# Side-chain swaps in a nanobody designed against an HD-GYP domain-containing protein

The target is an HD-GYP domain-containing protein from Acidaminococcus.

Target sequence: MITIPQFLDFATDTDNTEIVQWFLKLLELKSHGLFLHSQQVANYAAATAIKMGLPLSEVNSIKTAALLHDIGQLAIPNIILARYPYFNIRERTAYRRHCEAGASMVENIPSFSQIRKIILHHHENWDGSGYPKRLKGVNIPIGSRIIAVANFY

Starting nanobody, numbered sequentially along the chain: QVQLQESGGGLEQAGDSLRLSCAASGLTFSTYPFGWFRQAPGKEREFVAYITSKGGFTYYTNSVKGRFTISRDNAKNTVYLQMNSLKPEDTAVYYCARLRPGGYPKLPEYVDYWGQGTQVTVSS

Backbone model:
């Protein structure tokens, strides 16, 4: 039995819970491994945010963004995803758009404004070499930085 | 007992519009998300559109985004699919589905009720 994890803390709006669960179901249908990865990233990111002393509302936003951070891969053809990590230039360009695609999927949900920003920037690098906007340092949302670290574990 | 009934299907020409309705009876409606799915001959049933229980969020498969609109009227226990700019590849049997809300434990069975289906045929 797969228990829907802790985003029920976010359940001040029934639709928000349903939206997260819908995207998690789509992720599972796309790739079971991607679904499991998203759960692990969310657990590490939430634990990190708690340890840093961030407010509970921000911890919940970071956990939710971590659960959904790769939903943009739903927009990427499986033939391209199957070549990970050995992309050619065109495949890498297509893959890198999952940040923007994921942010676009939640852009019209007012309560997800912070979550959208975290998803959009979760591959930015501190030195400005990341994507999609090449943000540097503290201009990268803290939740995006936390998720980037959690992705390596 | 059959609790979801689609209507409004038919034969249309490419570029035309069609509105499907799905009436729910004997089912809890307003606290559940709903979806539209379709099945073309020889193909597996595929997702088309999703709407949350309060109607505040909708989601579409890429091939229909911008052309189809899902909506619901909780007072009438009805879900709608407005299909604009129809294409021959939209030809399918369209099914309304009540989806399990969050907390349902098993991913393979995220639909708990299917409608009977309504045929939509789009000619050149």
């Amino acid at each position: 039995m797969i228990t829907i994890p802790q985003f029920l803390d976010f359940a001040t709006d029934t639709d928000n819970t349903e939206i997260v669960q819908w995207f998690l179901k789509l992720l599972e249908l796309k790739s079971h491994g991607l679904f499991l990865h998203s759960q692990q990233v969310a657990n590490y990111a939430a634990a990190t945010a708690i340890k840093m002393g961030l407010p509970l509302s921000e911890v919940n936003s970071i956990k939710t963004a971590a659960l959904l951070h790769d939903i943009g891969q739903l927009a990427i053809p499986n033939i391209i995803l199957a070549r990970y990590p050995y992309f050619n230039i065109r495949e890498r360009t297509a893959y890198r758009r999952h940040c923007e695609a994921g942010a676009s999927m939640v852009e019209n949900i007012p309560s997800f404004s912070q979550i959208r920003k975290i998803i959009l920037h979760h591959h930015e690098n501190w030195d400005g070499s990341g994507y999609p906007k090449r943000l540097k340092g503290v201009n990268i949302p803290i939740g995006s930085r936390i998720i980037a670290v959690a992705n390596f574990y | 007992q059959v609790q979801l009934q689609e209507s409004g299907g038919g034969l249309e020409q490419a570029g035309d519009s069609l509105r499907l309705s799905c009436a729910a009876s004997g089912l809890t409606f307003s606290t559940y998300p709903f979806g539209w799915f379709r099945q073309a001959p020889g193909k597996e049933r595929e997702f088309v559109a999703y709407i949350t229980s309060k109607g505040g969020f909708t989601y579409y498969t890429n091939s229909v985004k911008g052309r189809f609109t899902i909506s619901r009227d909780n007072a009438k226990n009805t879900v709608y699919l407005q299909m604009n700019s129809l294409k021959p590849e939209d030809t399918a049997v369209y099914y309304c589905a009540r989806l399990r809300p969050g907390g349902y434990p098993k991913l393979p069975e995220y639909v708990d009720y299917w409608g009977q289906g309504t045929q939509v045929t789009v000619s050149s």

All structures and effects described here come from computational prediction, and none has been confirmed by experiment.

Design 1. Tyr50→Ser with Leu107→Met appears highly detrimental to predicted binding. In the starting nanobody, Tyr50 of CDR2 hydrogen-bonds to the backbone of target Glu18 and rests against target Trp22, while Leu107 of CDR3 lies against target Lys25, Glu28 and Phe35. The variant cannot be placed reliably on the target, so its contacts are unknown. Serine is probably too short to replace either the tyrosine ring or its distant hydroxyl, and methionine is more flexible than leucine, but the two effects cannot be separated. The starting nanobody remains the parent sequence, the best so far and the basis for the next design.

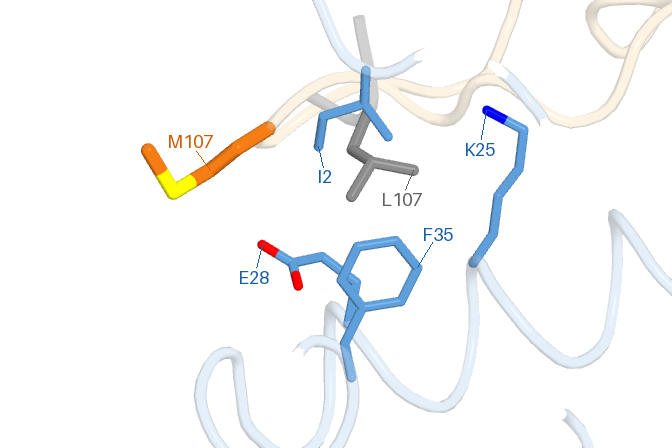
Leu107→Met overlaid on the parent pose, with the old side chain in gray, the new one in orange and target Ile2, Lys25, Glu28 and Phe35 in blue. Only one of the repeated predictions is pictured each time, with dashes for its possible hydrogen bonds; a bond that most other predictions lack is treated as absent in the text.

Design 2. For the Gly56→Tyr and Phe57→Thr variant, modelled binding deteriorates sharply. In the parent CDR2, the backbone of Gly56 hydrogen-bonds to target Asp15, and Phe57 covers a hydrophobic patch formed by target Ile19, Phe23 and Ile109. No dependable complex emerges for the variant. A small, polar threonine would cover little of that patch, and tyrosine may not allow the backbone shape that glycine adopts. Either swap could account for the loss, and neither is kept.

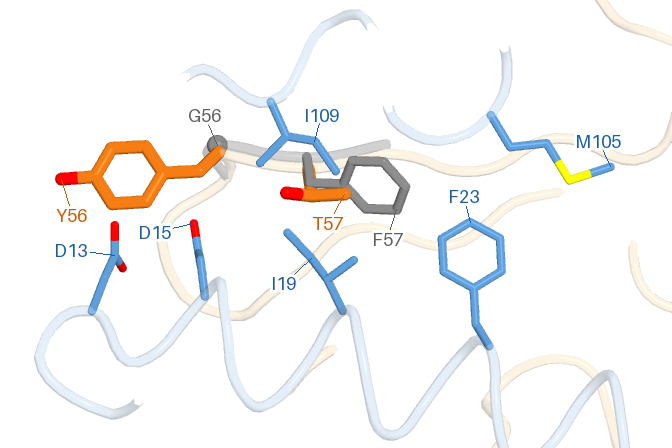
Gly56→Tyr and Phe57→Thr overlaid on the parent pose, with target Asp13, Asp15, Ile19, Phe23, Met105 and Ile109.

Design 3. Under Thr52→Ser, interaction with the target is predicted to be strongly disfavoured. Thr52 of CDR2 both hydrogen-bonds to target Asp15 and fits closely against it, whereas the serine variant has no well-defined binding position. Serine retains the hydroxyl and lacks only a methyl group. This suggests that the branched side chain matters, perhaps by filling space at the interface or by holding the hydroxyl toward the carboxylate. The parent sequence keeps Thr52.

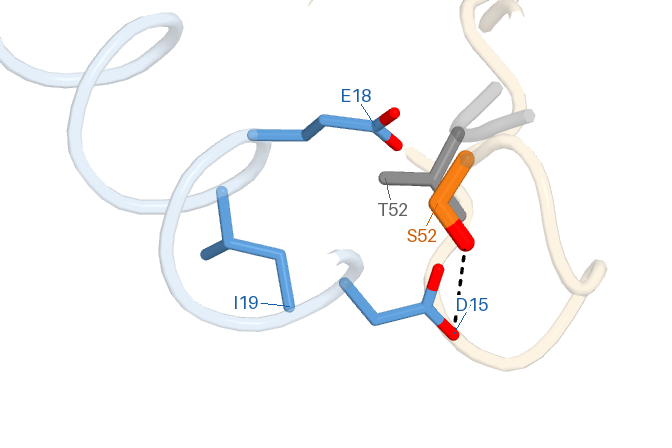
Thr52→Ser, with target Asp15, Glu18 and Ile19.

Design 4. Pro33→Ala with Thr52→Phe can be called a predicted loser for binding, by a wide margin. In the parent, Pro33 of CDR1 sits against target Glu18 and Thr52 engages target Asp15; the variant's placement is too uncertain to assign contacts. Phenylalanine removes the hydroxyl and puts a bulky nonpolar ring beside an acidic residue, a plausible mismatch given the sensitivity seen in design 3. Loss of the rigid proline may also contribute. Both swaps are discarded.

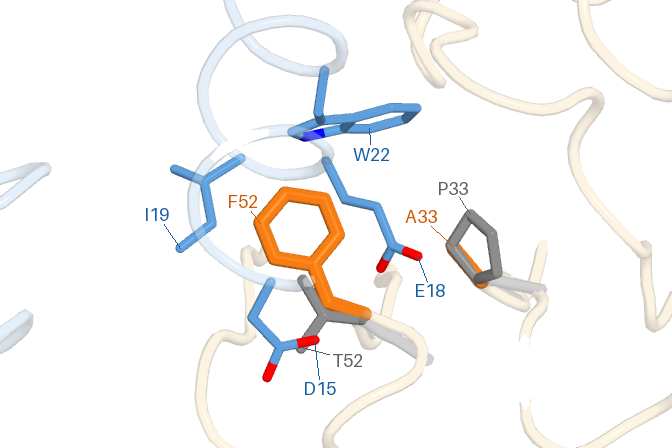
Pro33→Ala and Thr52→Phe overlaid on the parent pose, with target Asp15, Glu18, Ile19 and Trp22.

Design 5. If Tyr59→Ser is tested, it is expected to come out far behind the parent sequence. Tyr59 of CDR2 lies against target Trp22, Phe23 and Leu26, the nonpolar face of a helix. With serine, the prediction settles on no reliable arrangement of the two chains. The likely explanation is that this face needs a broad side chain to cover it, which a short polar residue cannot provide. The swap is not carried forward.

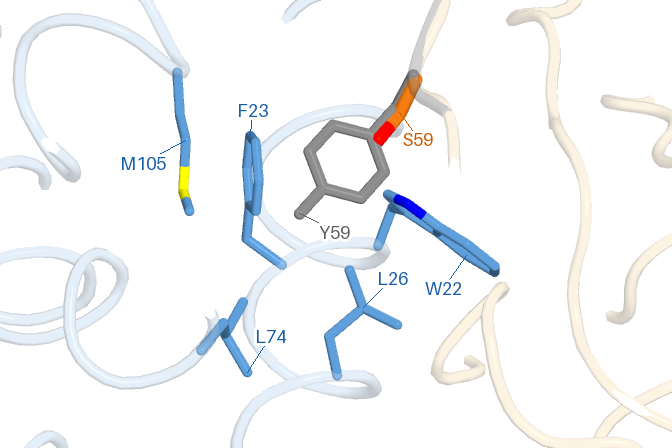
Tyr59→Ser overlaid on the parent pose, with target Trp22, Phe23, Leu26, Leu74 and Met105.

Design 6. With Lys54→Asp, the prediction is that the nanobody may well bind much as before. Lys54 of CDR2 forms a salt bridge with target Asp13, and meets target Asp15 through both packing and a backbone hydrogen bond. Asp54 makes no consistent contact, and the nanobody adopts a different pose. A negative charge would be expected to suit these two aspartates poorly, so the level outcome may reflect an alternative way of binding more than tolerance within the original one. The parent sequence is unchanged.

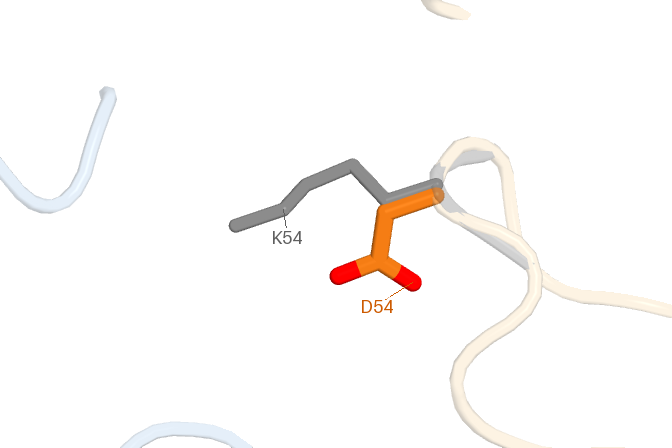
Lys54→Asp, with the parent nanobody overlaid on the variant pose and no target residue near enough to draw.

Design 7. Tyr59→Trp appears beneficial to predicted binding. Trp59 preserves the tyrosine's contacts with target Trp22, Phe23 and Leu26 and also reaches target Met105. Elsewhere, nanobody Ser53 gains a backbone hydrogen bond to target Asp15, while nanobody Leu107 loses its packing against target Glu28. The larger indole probably covers more of the hydrophobic surface. Together with design 5, this gives an order that follows side-chain size, with serine far below tyrosine and tryptophan above it. The Trp59 variant becomes the parent sequence.

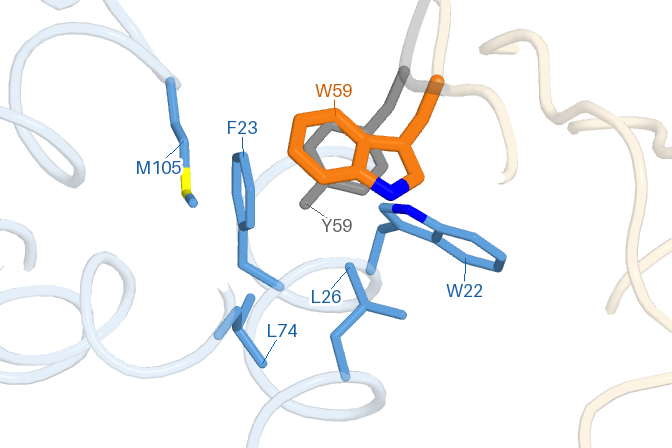
Tyr59→Trp, with target Trp22, Phe23, Leu26, Leu74 and Met105.

Design 8. For the Arg100→Lys variant, the computed result is that binding probably deteriorates. Neither residue at this CDR3 position makes a persistent contact with the target, and the swap preserves the positive charge. Nanobody Tyr104 even gains packing against target Lys25, so the contacts do not explain the decline. Arginine might help to shape the loop, although this is conjecture. Arg100 is retained.

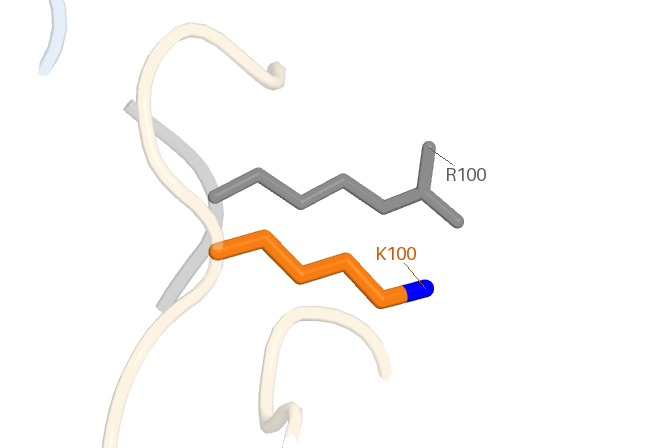
Arg100→Lys, with no target residue near enough to draw.

Design 9. Under Leu99→Gly, interaction with the target is predicted to be essentially unaffected. Leu99 of CDR3 touches target Trp22 in the starting complex, but has no stable target contact in the current parent, and neither does Gly99. The pose shifts, bringing nanobody Phe57 against target Trp22 and nanobody Tyr104 against target Trp22 and Lys25. These added contacts yield no net gain, possibly because glycine also loosens the loop. The parent sequence stays that of design 7.

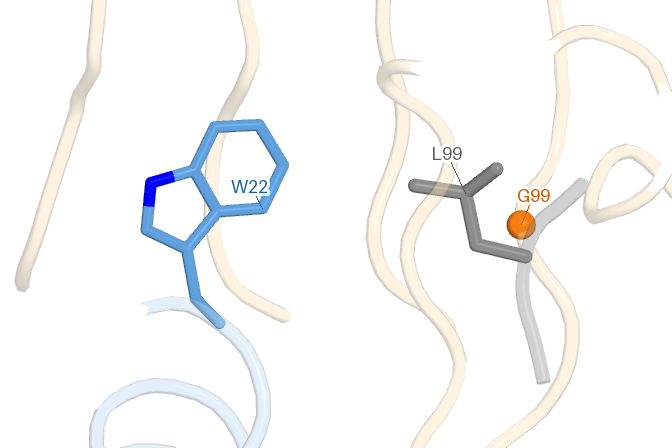
Leu99→Gly, with target Trp22.

Design 10. Gly55→Asp with Tyr104→Gln rates as a heavy loser in modelled binding. Both positions are peripheral in the parent: Gly55 of CDR2 only grazes target Asp15, and Tyr104 of CDR3 brushes target Gln21 and Leu24. The variant gives no trustworthy complex. Asp55 could be repelled by target Asp15 or strain the CDR2 turn, while Gln104 gives up an aromatic surface. The faint original contacts do not reveal which matters more, and both swaps are dropped.

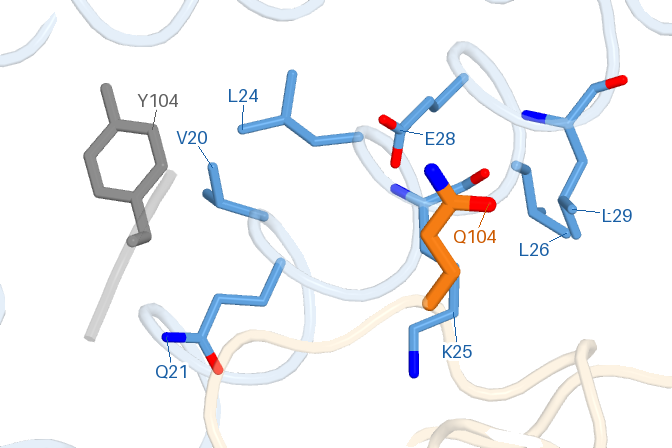
Tyr104→Gln overlaid on the parent pose, with target residues including Gln21, Leu24, Lys25, Leu26 and Leu29.

Design 11. If Trp59→Phe and Tyr104→Leu are tested together, they are expected to finish far behind the parent sequence. Parent Trp59 spans target Trp22, Phe23, Leu26 and Met105, whereas Tyr104 makes only glancing contact with target Gln21 and Leu24. The variant's position on the target is unresolved. A smaller ring at position 59 would fit the size trend from designs 5 and 7. However, this design also shares the loss of Tyr104 with design 10, so neither swap can be singled out. Neither is adopted.

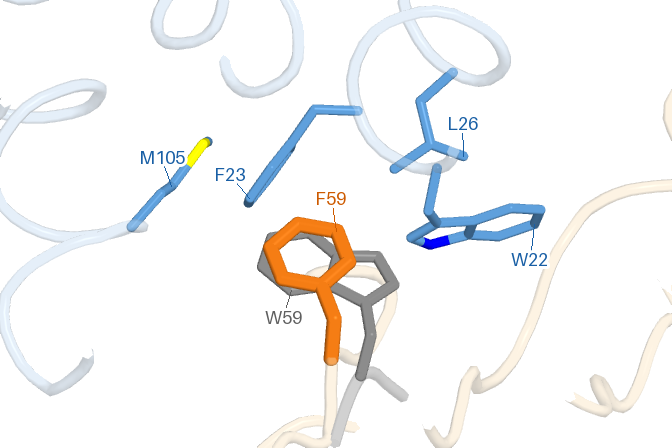
Trp59→Phe, with target Trp22, Phe23, Leu26 and Met105.

Design 12. With Leu99→Gly and Lys106→Gly, both in CDR3, the nanobody is predicted to bind the target more avidly. Position 99 has no lasting target contact before or after. Lys106 lightly touches target Glu28, and Gly106 instead skims target Trp22. Nanobody Phe57 gains packing against target Trp22, and nanobody Tyr104 against target Trp22 and Lys25. The same gains accompany Leu99→Gly alone in design 9, so they do not by themselves explain the improvement. That comparison points to Lys106→Gly, at least when Gly99 is present, perhaps because a second glycine lets CDR3 settle against the helix with less strain. Both swaps join Trp59 in the new parent sequence.

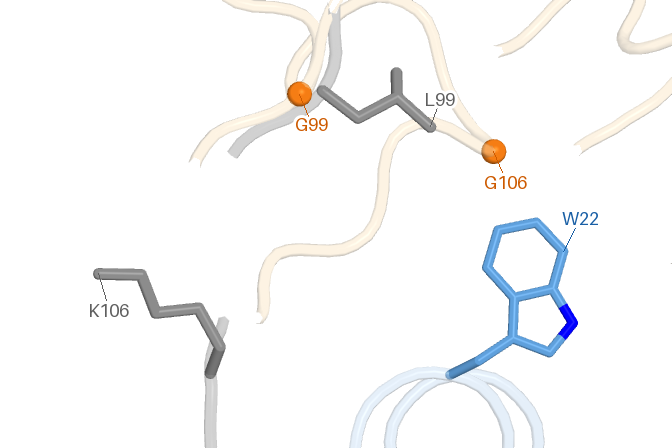
Leu99→Gly and Lys106→Gly near target Trp22, with the earlier nanobody overlaid on the variant pose.

Design 13. Ser53→Thr with Pro105→Arg appears severely detrimental to computed binding. Ser53 of CDR2 makes backbone hydrogen bonds to target Asp15 and Glu18, plus a side-chain hydrogen bond to Glu18. Pro105 of CDR3 rests on target Trp22. No credible placement is found for the variant. The extra methyl of threonine may crowd the hydrogen-bond network, and a long, charged arginine may be a poor substitute for the compact proline ring. Their separate effects are unknown, and the parent sequence stands.

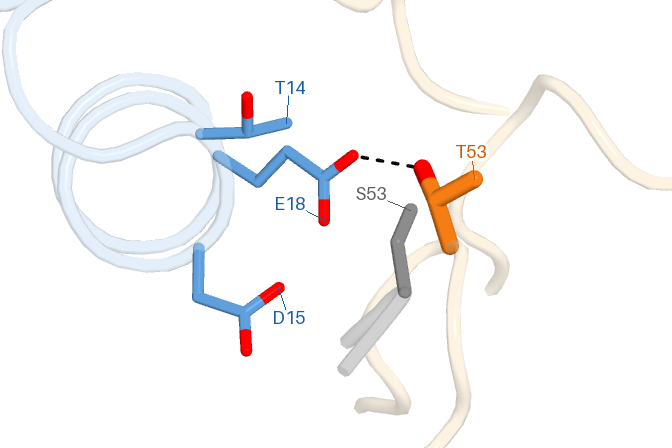
Ser53→Thr, with target Thr14, Asp15 and Glu18.

Design 14. For the Pro105→Tyr variant, binding probably deteriorates, according to the prediction. Where Pro105 lies against target Trp22, Tyr105 contacts target Gln21 and Lys25. The larger residue thus exchanges an aromatic partner for two flexible polar ones, which may offer less effective packing. It also removes proline's restraint on the backbone next to Gly106. Pro105 is retained.

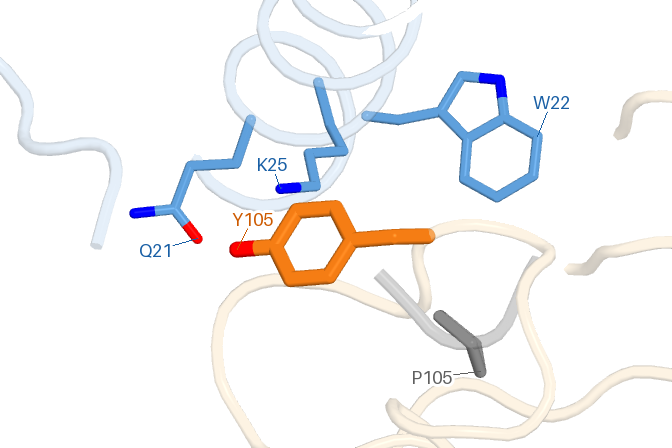
Pro105→Tyr, with target Gln21, Trp22 and Lys25.

Design 15. Under Tyr104→His, interaction with the target is expected to be greatly disfavoured. In the current parent, Tyr104 is no longer peripheral and lies across target Trp22, Lys25, Leu26 and Leu29. His104 keeps the contacts with Trp22 and Lys25 but loses both leucines. Its smaller, more polar ring probably cannot cover this hydrophobic stretch of the helix, which suggests that aromatic character alone is insufficient. The swap is not kept.

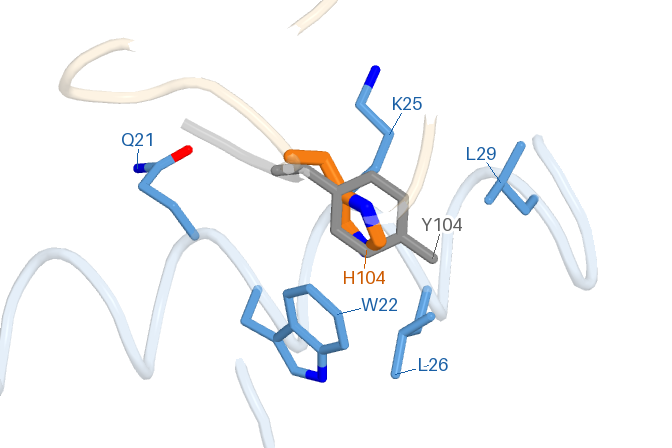
Tyr104→His, with target Gln21, Trp22, Lys25, Leu26 and Leu29.

The best sequence overall is design 12, which carries Tyr59→Trp, Leu99→Gly and Lys106→Gly. Its predicted binding is far better than that of the starting nanobody, and its interface is modelled with confidence.

Final nanobody: QVQLQESGGGLEQAGDSLRLSCAASGLTFSTYPFGWFRQAPGKEREFVAYITSKGGFTWYTNSVKGRFTISRDNAKNTVYLQMNSLKPEDTAVYYCARGRPGGYPGLPEYVDYWGQGTQVTVSS

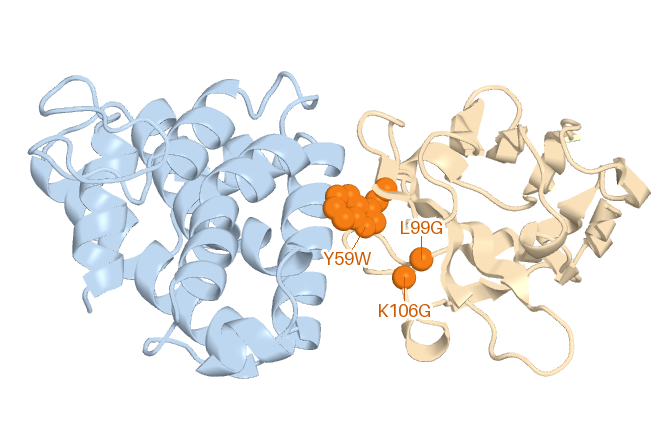
The whole final complex, with the target in pale blue, the nanobody in pale orange and the side chains that differ from the start as orange spheres.

The predictions favour a binder that serves two adjoining regions of this target. The first is the largely hydrophobic surface around target Trp22, including Ile19, Phe23, Leu26, Leu29, Met105 and Ile109. It is best covered by large aromatic side chains on the nanobody: tryptophan at 59, tyrosine at 104 and, on the less direct evidence of a paired swap, phenylalanine at 57. Nanobody Phe47, Tyr50 and Pro105 add further rings around target Trp22, and nanobody Leu107 meets target Leu29.

The second region is the acidic group of target Asp13, Asp15 and Glu18. In the favoured pose, CDR2 meets it with the hydroxyls of Thr52 and Ser53, backbone hydrogen bonds from residues 53, 54 and 56, and a salt bridge from Lys54, although aspartate at 54 fares about as well in another pose. In CDR3, the predictions favour glycine at 106 together with glycine at 99, and arginine over lysine at 100, for reasons the contacts leave open. They argue against smaller or more polar residues at nanobody positions 59 and 104, against replacing Pro105 with a bulky residue, and against even the conservative change of Thr52 to serine.